Mutations in a minibinder against a Nosema granulosis Pol-related polyprotein

The site posed a problem of mixed chemistry: a binder had to cover aliphatic side chains on helices and strands without stranding the polar and charged groups among them. The target was the intracisternal A-particle Pol-related polyprotein of Nosema granulosis, possibly a single domain of it, and the binder was an 84-residue, three-helix design.

Target sequence: MGPISINEFTTNKSKGKVMILVIIDVFSKWTQIGPLKNVKSKEVIRKLDKEWIKKWGRPRALLSDQGKQFISEELTSYLTNNDIKHIISSTYNPTGNSVVERANQVIENALKCLKNSNFETAIQDINFSLKSSYHQTLGTTPYEVLLSYA

Starting binder: HHLTPEERRENRLVAAQLLAGQMLQIMIHEGATLEQFERFLKGYDAYVKKNIKNPEDREIIRDSVKLIREIFEEFLREQAEANQ

Structure prediction before any mutation:
């Protein structure tokens, strides 16, 4: 199983803040999003395990930013115990306008459009569309790519 | 609970924009070449033409693609400077 990238985003909805974990396989571009109850490391670990590892297996590496939930001893211990290399991207920002921050903003803006009246159903519908989008974009389905790497 | 046709249209717009943003992040992290970026945009344009029919949604995506291209070009300039 190749490397995965994870990100956490917060958006405001009429029913309060919604936090979303975004998980991407770096090679296949297979993508899964899921709601987080909170931004604590235990919840990130639970969702990562449930939404990815139990379905697709252990990745060799996990890519994250320096968010508190990703640099904690709890997540670090979890990754070490599962033989997952943790690659933490640095945020270099001497001018306050880094390429990384702008790329994150694109994702945040997309997530602001989520409907909150049917949030769980919307998430399921979006996850389905993301899997279909990989096929349209790269010419193969995410399942076919993932199986070839297994 | 049932999604209305309008909600499904909006979800498709979210998915399309999320895909582009996530692919931009990956290409920046992996150090993608301009050729790889252009190949992605070609496939993405085909996906949008097939799946995003609403003209206002297409305009939103066109603006997002313009921004994504600007960000990736900045990344390429930073890579060139770092190698000097």

In the starting model, binder helix 1 ran along the site from target D125 and I126, past L111 and I107, to V26 and L63. Helix 2 lay against target Q136 and T137, and helix 3 against target V99, R102 and V106. All structures and effects were computed, and none was confirmed by experiment. Mutations refer to the binder, and each mutant was compared with its parent, the best design up to that point.

1. Q17L/Q22S/Q25L/G43L was predicted to bind better than the starting design and became the parent. On helix 1, L17 kept the contact with target A110 and added C113. S22 gave up target V22 and I107 but stayed against I24 and formed a hydrogen bond to T31. L25 traded the glutamine's hydrogen bond with target N104 for packing on A103, while retaining I107. On helix 2, L43 rested on target T137, which glycine had only grazed. Leucine plausibly suited the apolar helical surface better than glutamine, although no single mutation could yet be credited.

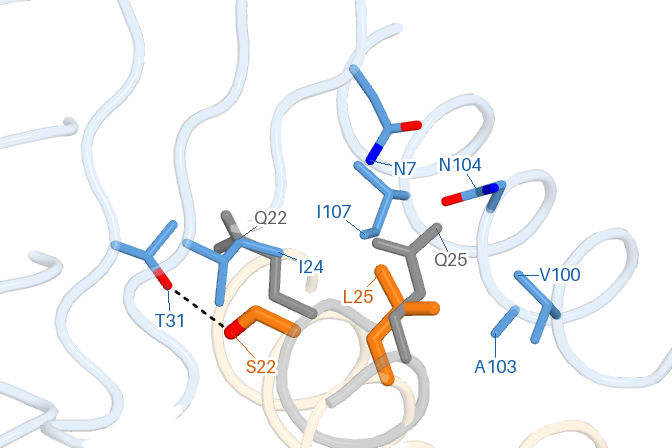
Q25L and Q22S near target I24, T31, A103, N104 and I107, with old side chains in gray, new ones in orange and target residues in blue. These views use one predicted model apiece and draw its polar contacts as dashes; only those that persist from model to model count as bonds in the text.

2. I26S had a positive predicted effect and was carried forward. The isoleucine, on helix 1, had packed against target I24, V26 and K29. Serine kept the K29 contact and formed a hydrogen bond to the backbone of target V26. An exposed loop backbone offers polar partners that a hydrocarbon cannot satisfy, which may explain why a small hydroxyl side chain outperformed a larger apolar one.

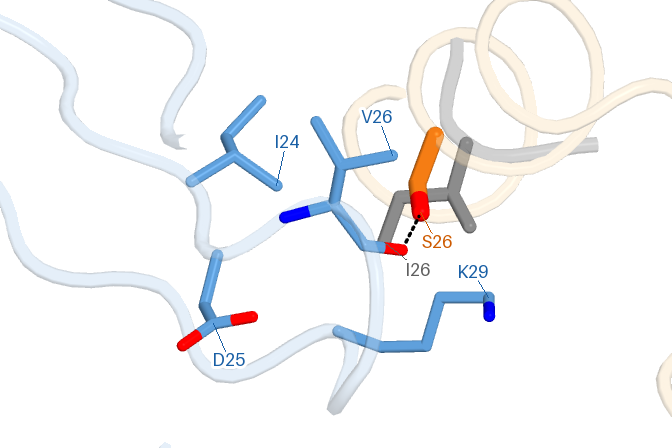
I26S beside target I24, D25, V26 and K29.

3. L25F/E30M/L43F/N51R scored far below the parent. F25 left target A103 and I107 for N7, F9 and N104, and M30 lost the glutamate's salt bridge with target K29. On helix 2, F43 extended from target T137 to L138 and P142, while R51 hydrogen-bonded to target S129 in place of Q136. The displaced side chain at 25 and the lost charge pair were plausible costs, but were not separated from the other changes.

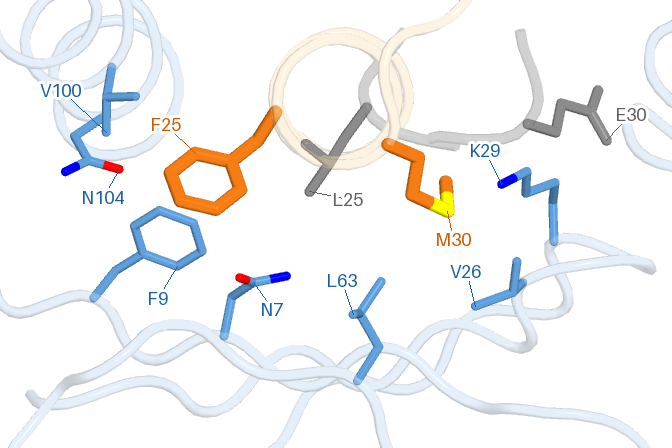
L25F and E30M with target N7, F9, V26, K29 and N104.

4. R8G/A15G/L25M/L43I was predicted to destabilize the complex severely. G8 lost the salt bridge to target D125, and G15 lost the alanine's packing on target S129 and L130. M25 touched target V100, A103 and N104 but no longer I107, and I43 moved from target T137 to L138. Glycine favors helices poorly, so introducing it twice into helix 1 may have added to the cost of the lost packing.

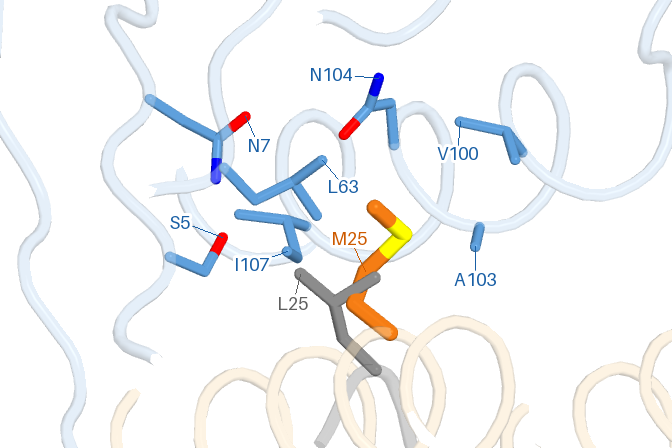
L25M among target V100, A103, N104 and I107.

5. H1E/A15I/I71K/E74Q had a strongly negative predicted effect. The binder shifted on the target, and N-terminal E1 lost the histidine's contacts with target N118 and T121. On helix 3, K71 and Q74 had no stable partners, whereas the old residues had packed on target R102 and V99, respectively. I15 still met target S129 and L130. A lysine near target R102 could have been repelled, though the shift could not be assigned to one mutation.

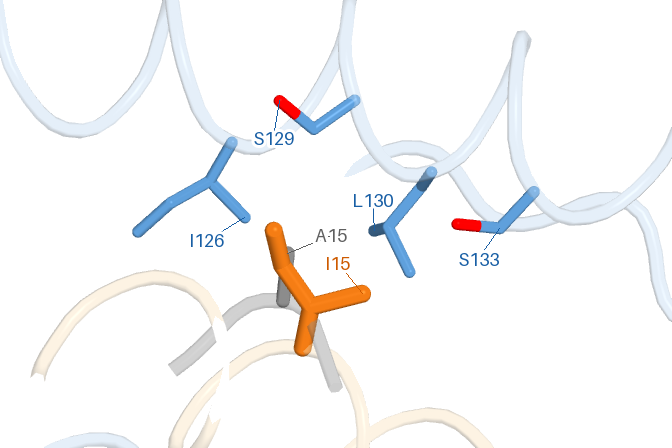
A15I facing target I126, S129, L130 and S133.

6. E78Q scored level with the parent and was not retained. Both glutamate and glutamine at this helix 3 position only brushed target V99, so the charge appeared to matter little.

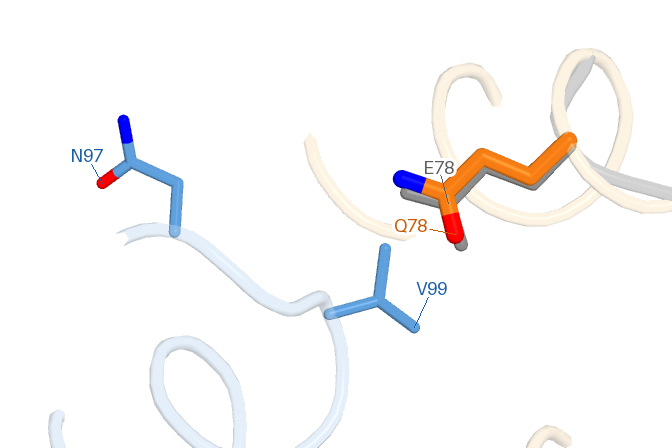
E78Q near target N97 and V99.

7. E30D left predicted binding essentially unchanged, and the parent was kept. At the end of helix 1, aspartate preserved the salt bridge with target K29 and added packing on F27. The flexible lysine could apparently pair with an acid of either length.

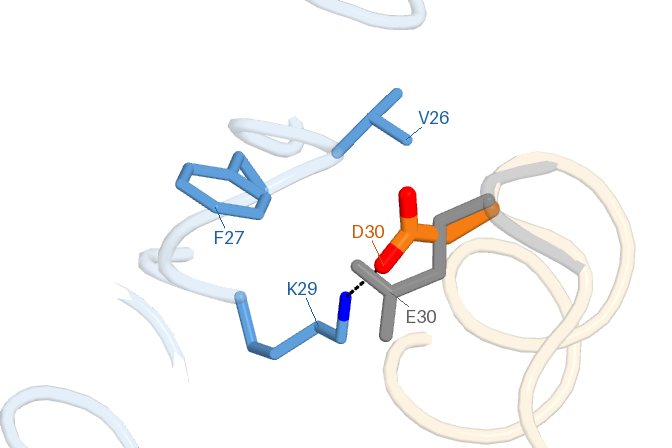
E30D with target V26, F27 and K29.

8. Y44T was predicted to bind worse. The helix 2 tyrosine had scarcely reached target T137, and threonine made no steady contact. Elsewhere, binder R12 gained a salt bridge to target D125, while binder H1 and E7 lost contacts. These changes did not clearly explain the result. The tyrosine may have supported the binder's own fold, which a smaller, β-branched residue would do less well.

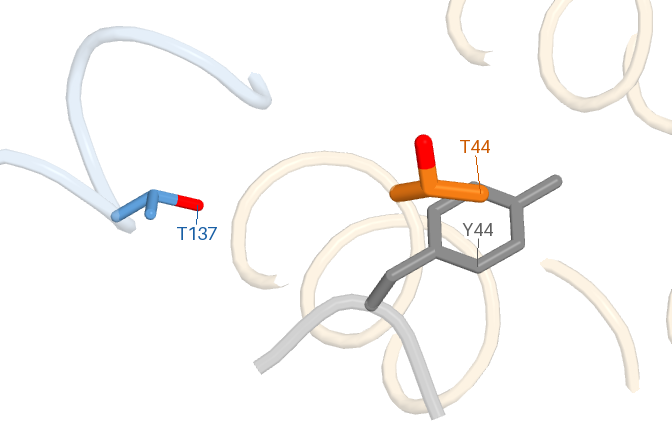
Y44T near target T137.

9. L3I/R8I/M27I/Y44A scored far below the parent. No reliable binding pose emerged, so new contacts could not be read. In the parent, L3 in the N-terminal loop had packed on target T121 and D125, and R8 had paired with D125. M27 and Y44 had lain only marginally against target K29 and T137, respectively. Truncating Y44 may have contributed, given the effect of Y44T alone.

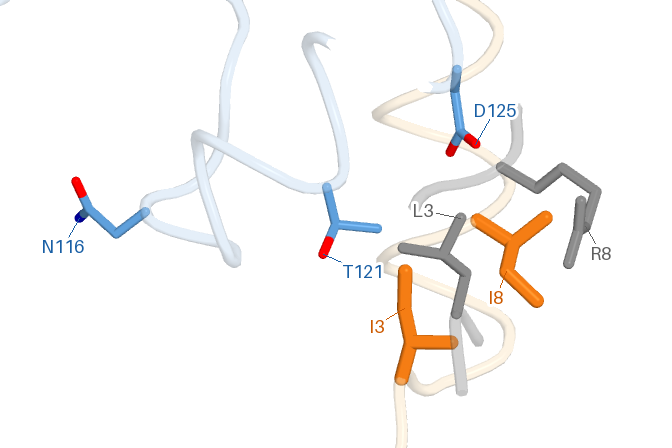
L3I and R8I with target N116, T121 and D125.

10. L43G had no appreciable predicted effect, and L43 stayed in the parent. Restoring the original glycine removed the packing on target T137, leaving only faint contact with T137 and T140. That packing thus seemed dispensable, suggesting that the gain in mutant 1 had come mainly from its helix 1 mutations.

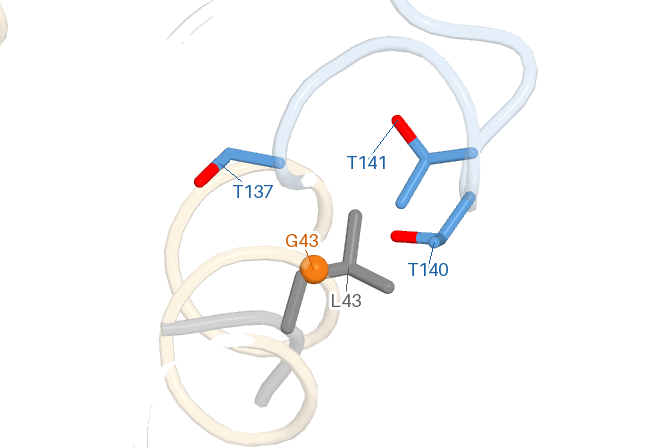
L43G beside target T137, T140 and T141.

11. A15W/L18W/L19F/E70L was predicted to destabilize the complex greatly. It could not be placed on the target with confidence. In the parent, L18 had sat among target I33, A110, L111 and L130, with A15 on target S129 and L130 and L19 on target S133. E70, on helix 3, had hardly touched target R102. Three bulky aromatic residues on one closely packed stretch of helix 1 probably exceeded the available space.

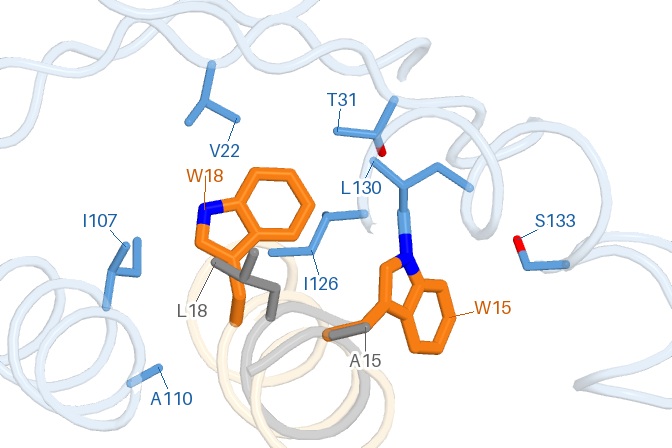
L18W and A15W with target T31, I107, A110, I126, L130 and S133.

12. H29Y was predicted to stabilize the complex and became the new parent. Near the end of helix 1, tyrosine retained the histidine's contacts with target V26, L63 and V100 and also reached S5 and Y92. The backbone of binder I28 gained a hydrogen bond to target N93, while binder R8 lost its salt bridge to target D125. The larger ring probably filled this largely apolar recess more completely.

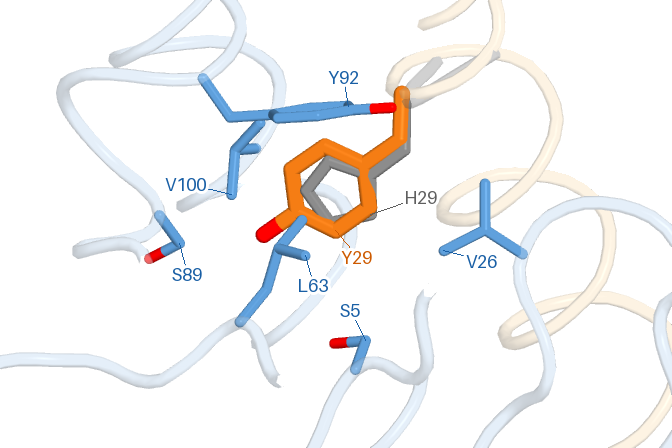
H29Y among target S5, V26, L63, Y92 and V100.

13. R8Y scored about the same as the parent and was set aside. The arginine, early in helix 1, now barely reached target D125, and tyrosine packed against that residue without benefit. A positive charge here did not appear essential.

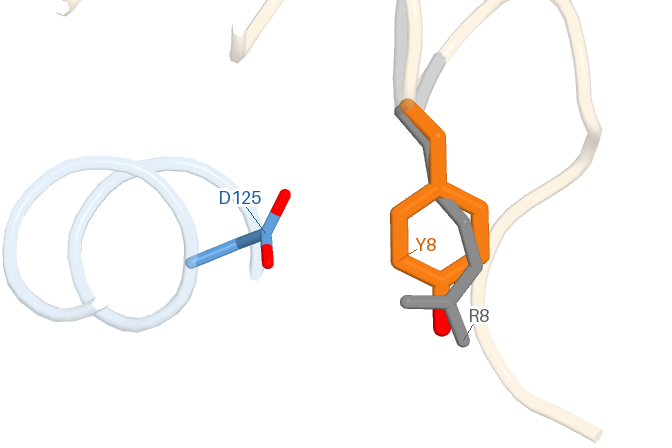
R8Y next to target D125.

14. L25A had a negative predicted effect. Leucine had packed on target V100, A103 and I107, whereas alanine made only glancing contact with I24, A103 and I107. Because alanine is favorable in helices, lost hydrophobic burial was the likely cause. This single mutation supported a real contribution from L25 in the model.

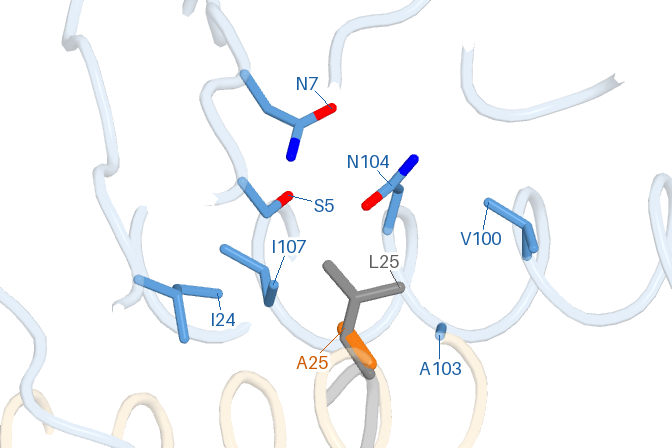
L25A with target I24, V100, A103 and I107.

15. E10H/A15R/L18Y/I28V was neutral in its predicted effect and was not adopted. H10 replaced hydrogen bonds to the backbone of target K115 and N116 with one to that of C113. R15 lay on target I126 instead of S129 and L130. Y18 kept target I33 and L111, exchanged A110 and L130 for V22, T31 and I107, and hydrogen-bonded to T31. V28 preserved the contacts with target N93 and V99. Positions 15 and 18 could therefore accept some larger residues, although gains and losses may have offset each other.

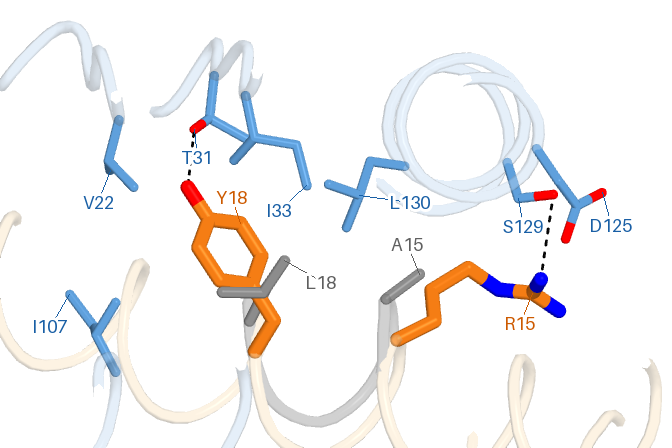
L18Y and A15R with target V22, T31, I33, I107, S129 and L130.

16. V14I was predicted to bind about as well as the parent, which was kept. Both side chains packed from helix 1 onto target C113, L114 and I126, so the extra carbon found no new partner. Binder E10 lost its hydrogen bonds to the target backbone at K115 and N116, with no evident net penalty.

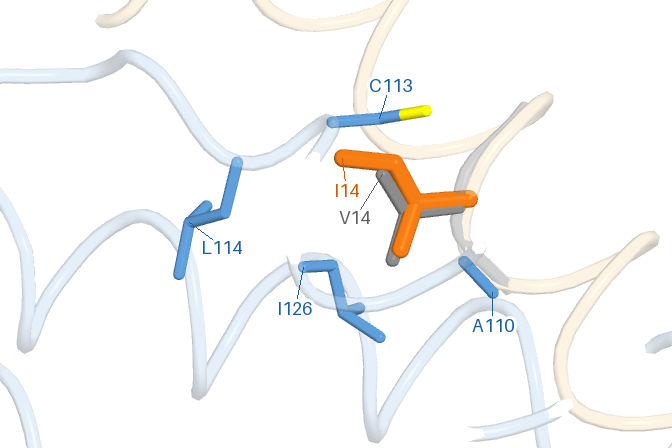
V14I against target A110, C113, L114 and I126.

17. R8I/L17Y/L24Y/Y47R had a large negative predicted effect. The mutant yielded no dependable pose. In the parent, L17 and L24 had covered target A110 and A103, respectively, and Y47 on helix 2 had spanned target S133, Q136 and T137. R8 had been peripheral. Tyrosines may have been too large opposite the alanines, or arginine a poor substitute for the ring at 47, but these possibilities were not resolved.

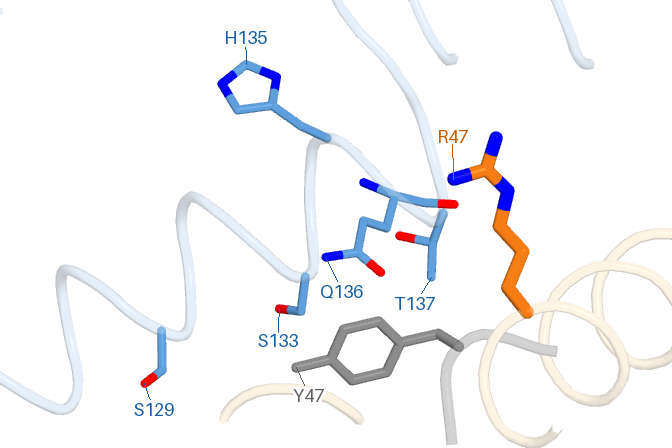
Y47R laid onto the parent's pose, near target S129, S133, Q136 and T137.

18. F40M scored on a par with the parent and was not taken further. The helix 2 phenylalanine had only skimmed target T137 and L138, while the more flexible methionine packed on K29 and L138. Binder E7 and E10 lost contacts at the far end of the interface, and the closer local packing brought no net gain.

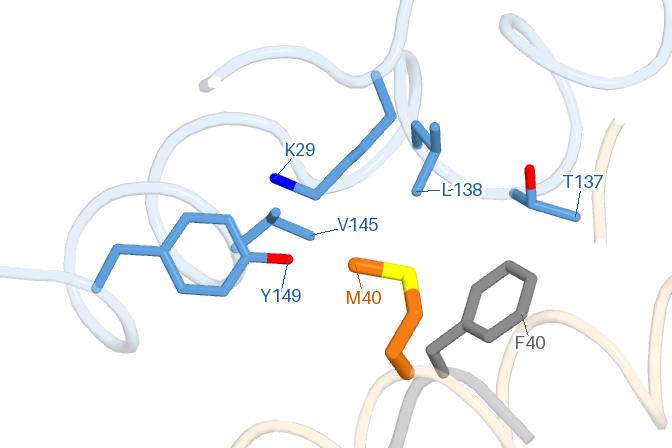
F40M with target K29, T137 and L138.

19. N11Y/Y47I/F75H/E78Q was predicted to bind worse than the parent. On helix 1, Y11 added packing on target L114 and N116, but exchanged the asparagine's hydrogen bond to target D125 for one to N116. I47 kept target S133 and T137 and lost Q136. On helix 3, H75 remained on target V99, while Q78 lost the glutamate's hydrogen bond to target S98. E78Q alone had been neutral in an earlier parent, so the other mutations were the likelier causes.

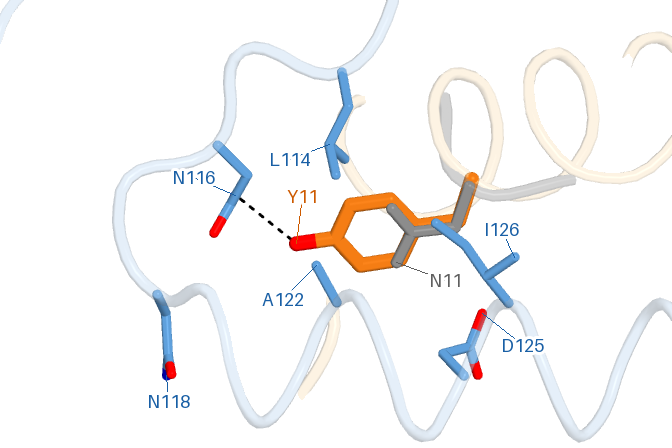
N11Y with target L114, N116, A122, D125 and I126.

The best design was mutant 12, which carried Q17L/Q22S/Q25L/I26S/H29Y/G43L. It scored far above the starting design and had a confidently predicted interface.

Final binder: HHLTPEERRENRLVAALLLAGSMLLSMIYEGATLEQFERFLKLYDAYVKKNIKNPEDREIIRDSVKLIREIFEEFLREQAEANQ

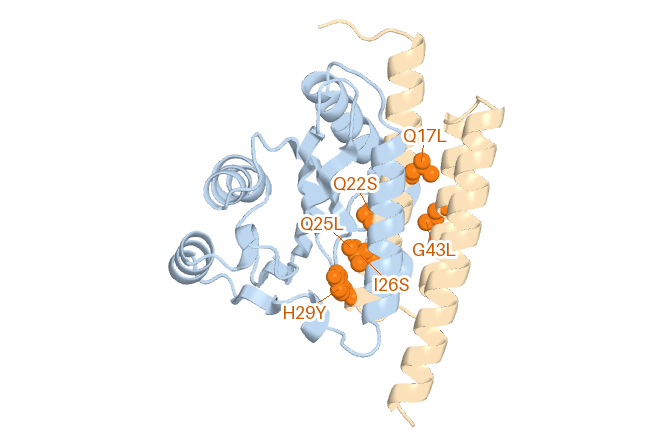
The final complex, with the target in pale blue, the binder in pale orange and side chains that differ from the start as orange spheres.

Overall, the predictions favored an interface carried by binder helix 1, with the clearest evidence at positions 25, 26 and 29. They favored leucine at 25 against target V100, A103 and I107, and tyrosine at 29 beside target L63 and Y92. At 26, serine was preferred to isoleucine next to the target loop, although its backbone hydrogen bond was not evident in the final model. L17 on target A110 and S22 on target T31 were favored only as part of a group.

The modelled interface also used valine or isoleucine at 14, leucine at 18, asparagine at 11 facing target D125, and an acid at 30 facing target K29. Binder Y47, I71 and F75 supplied flanking packing, though none was tested alone. Positions 8, 40, 43 and 78 tolerated the single mutations tried. The predictions argued against shrinking L25 or Y44, the latter despite its minimal target contact. Less directly, they disfavored multiple glycines or several bulky aromatic residues on the binding face of helix 1.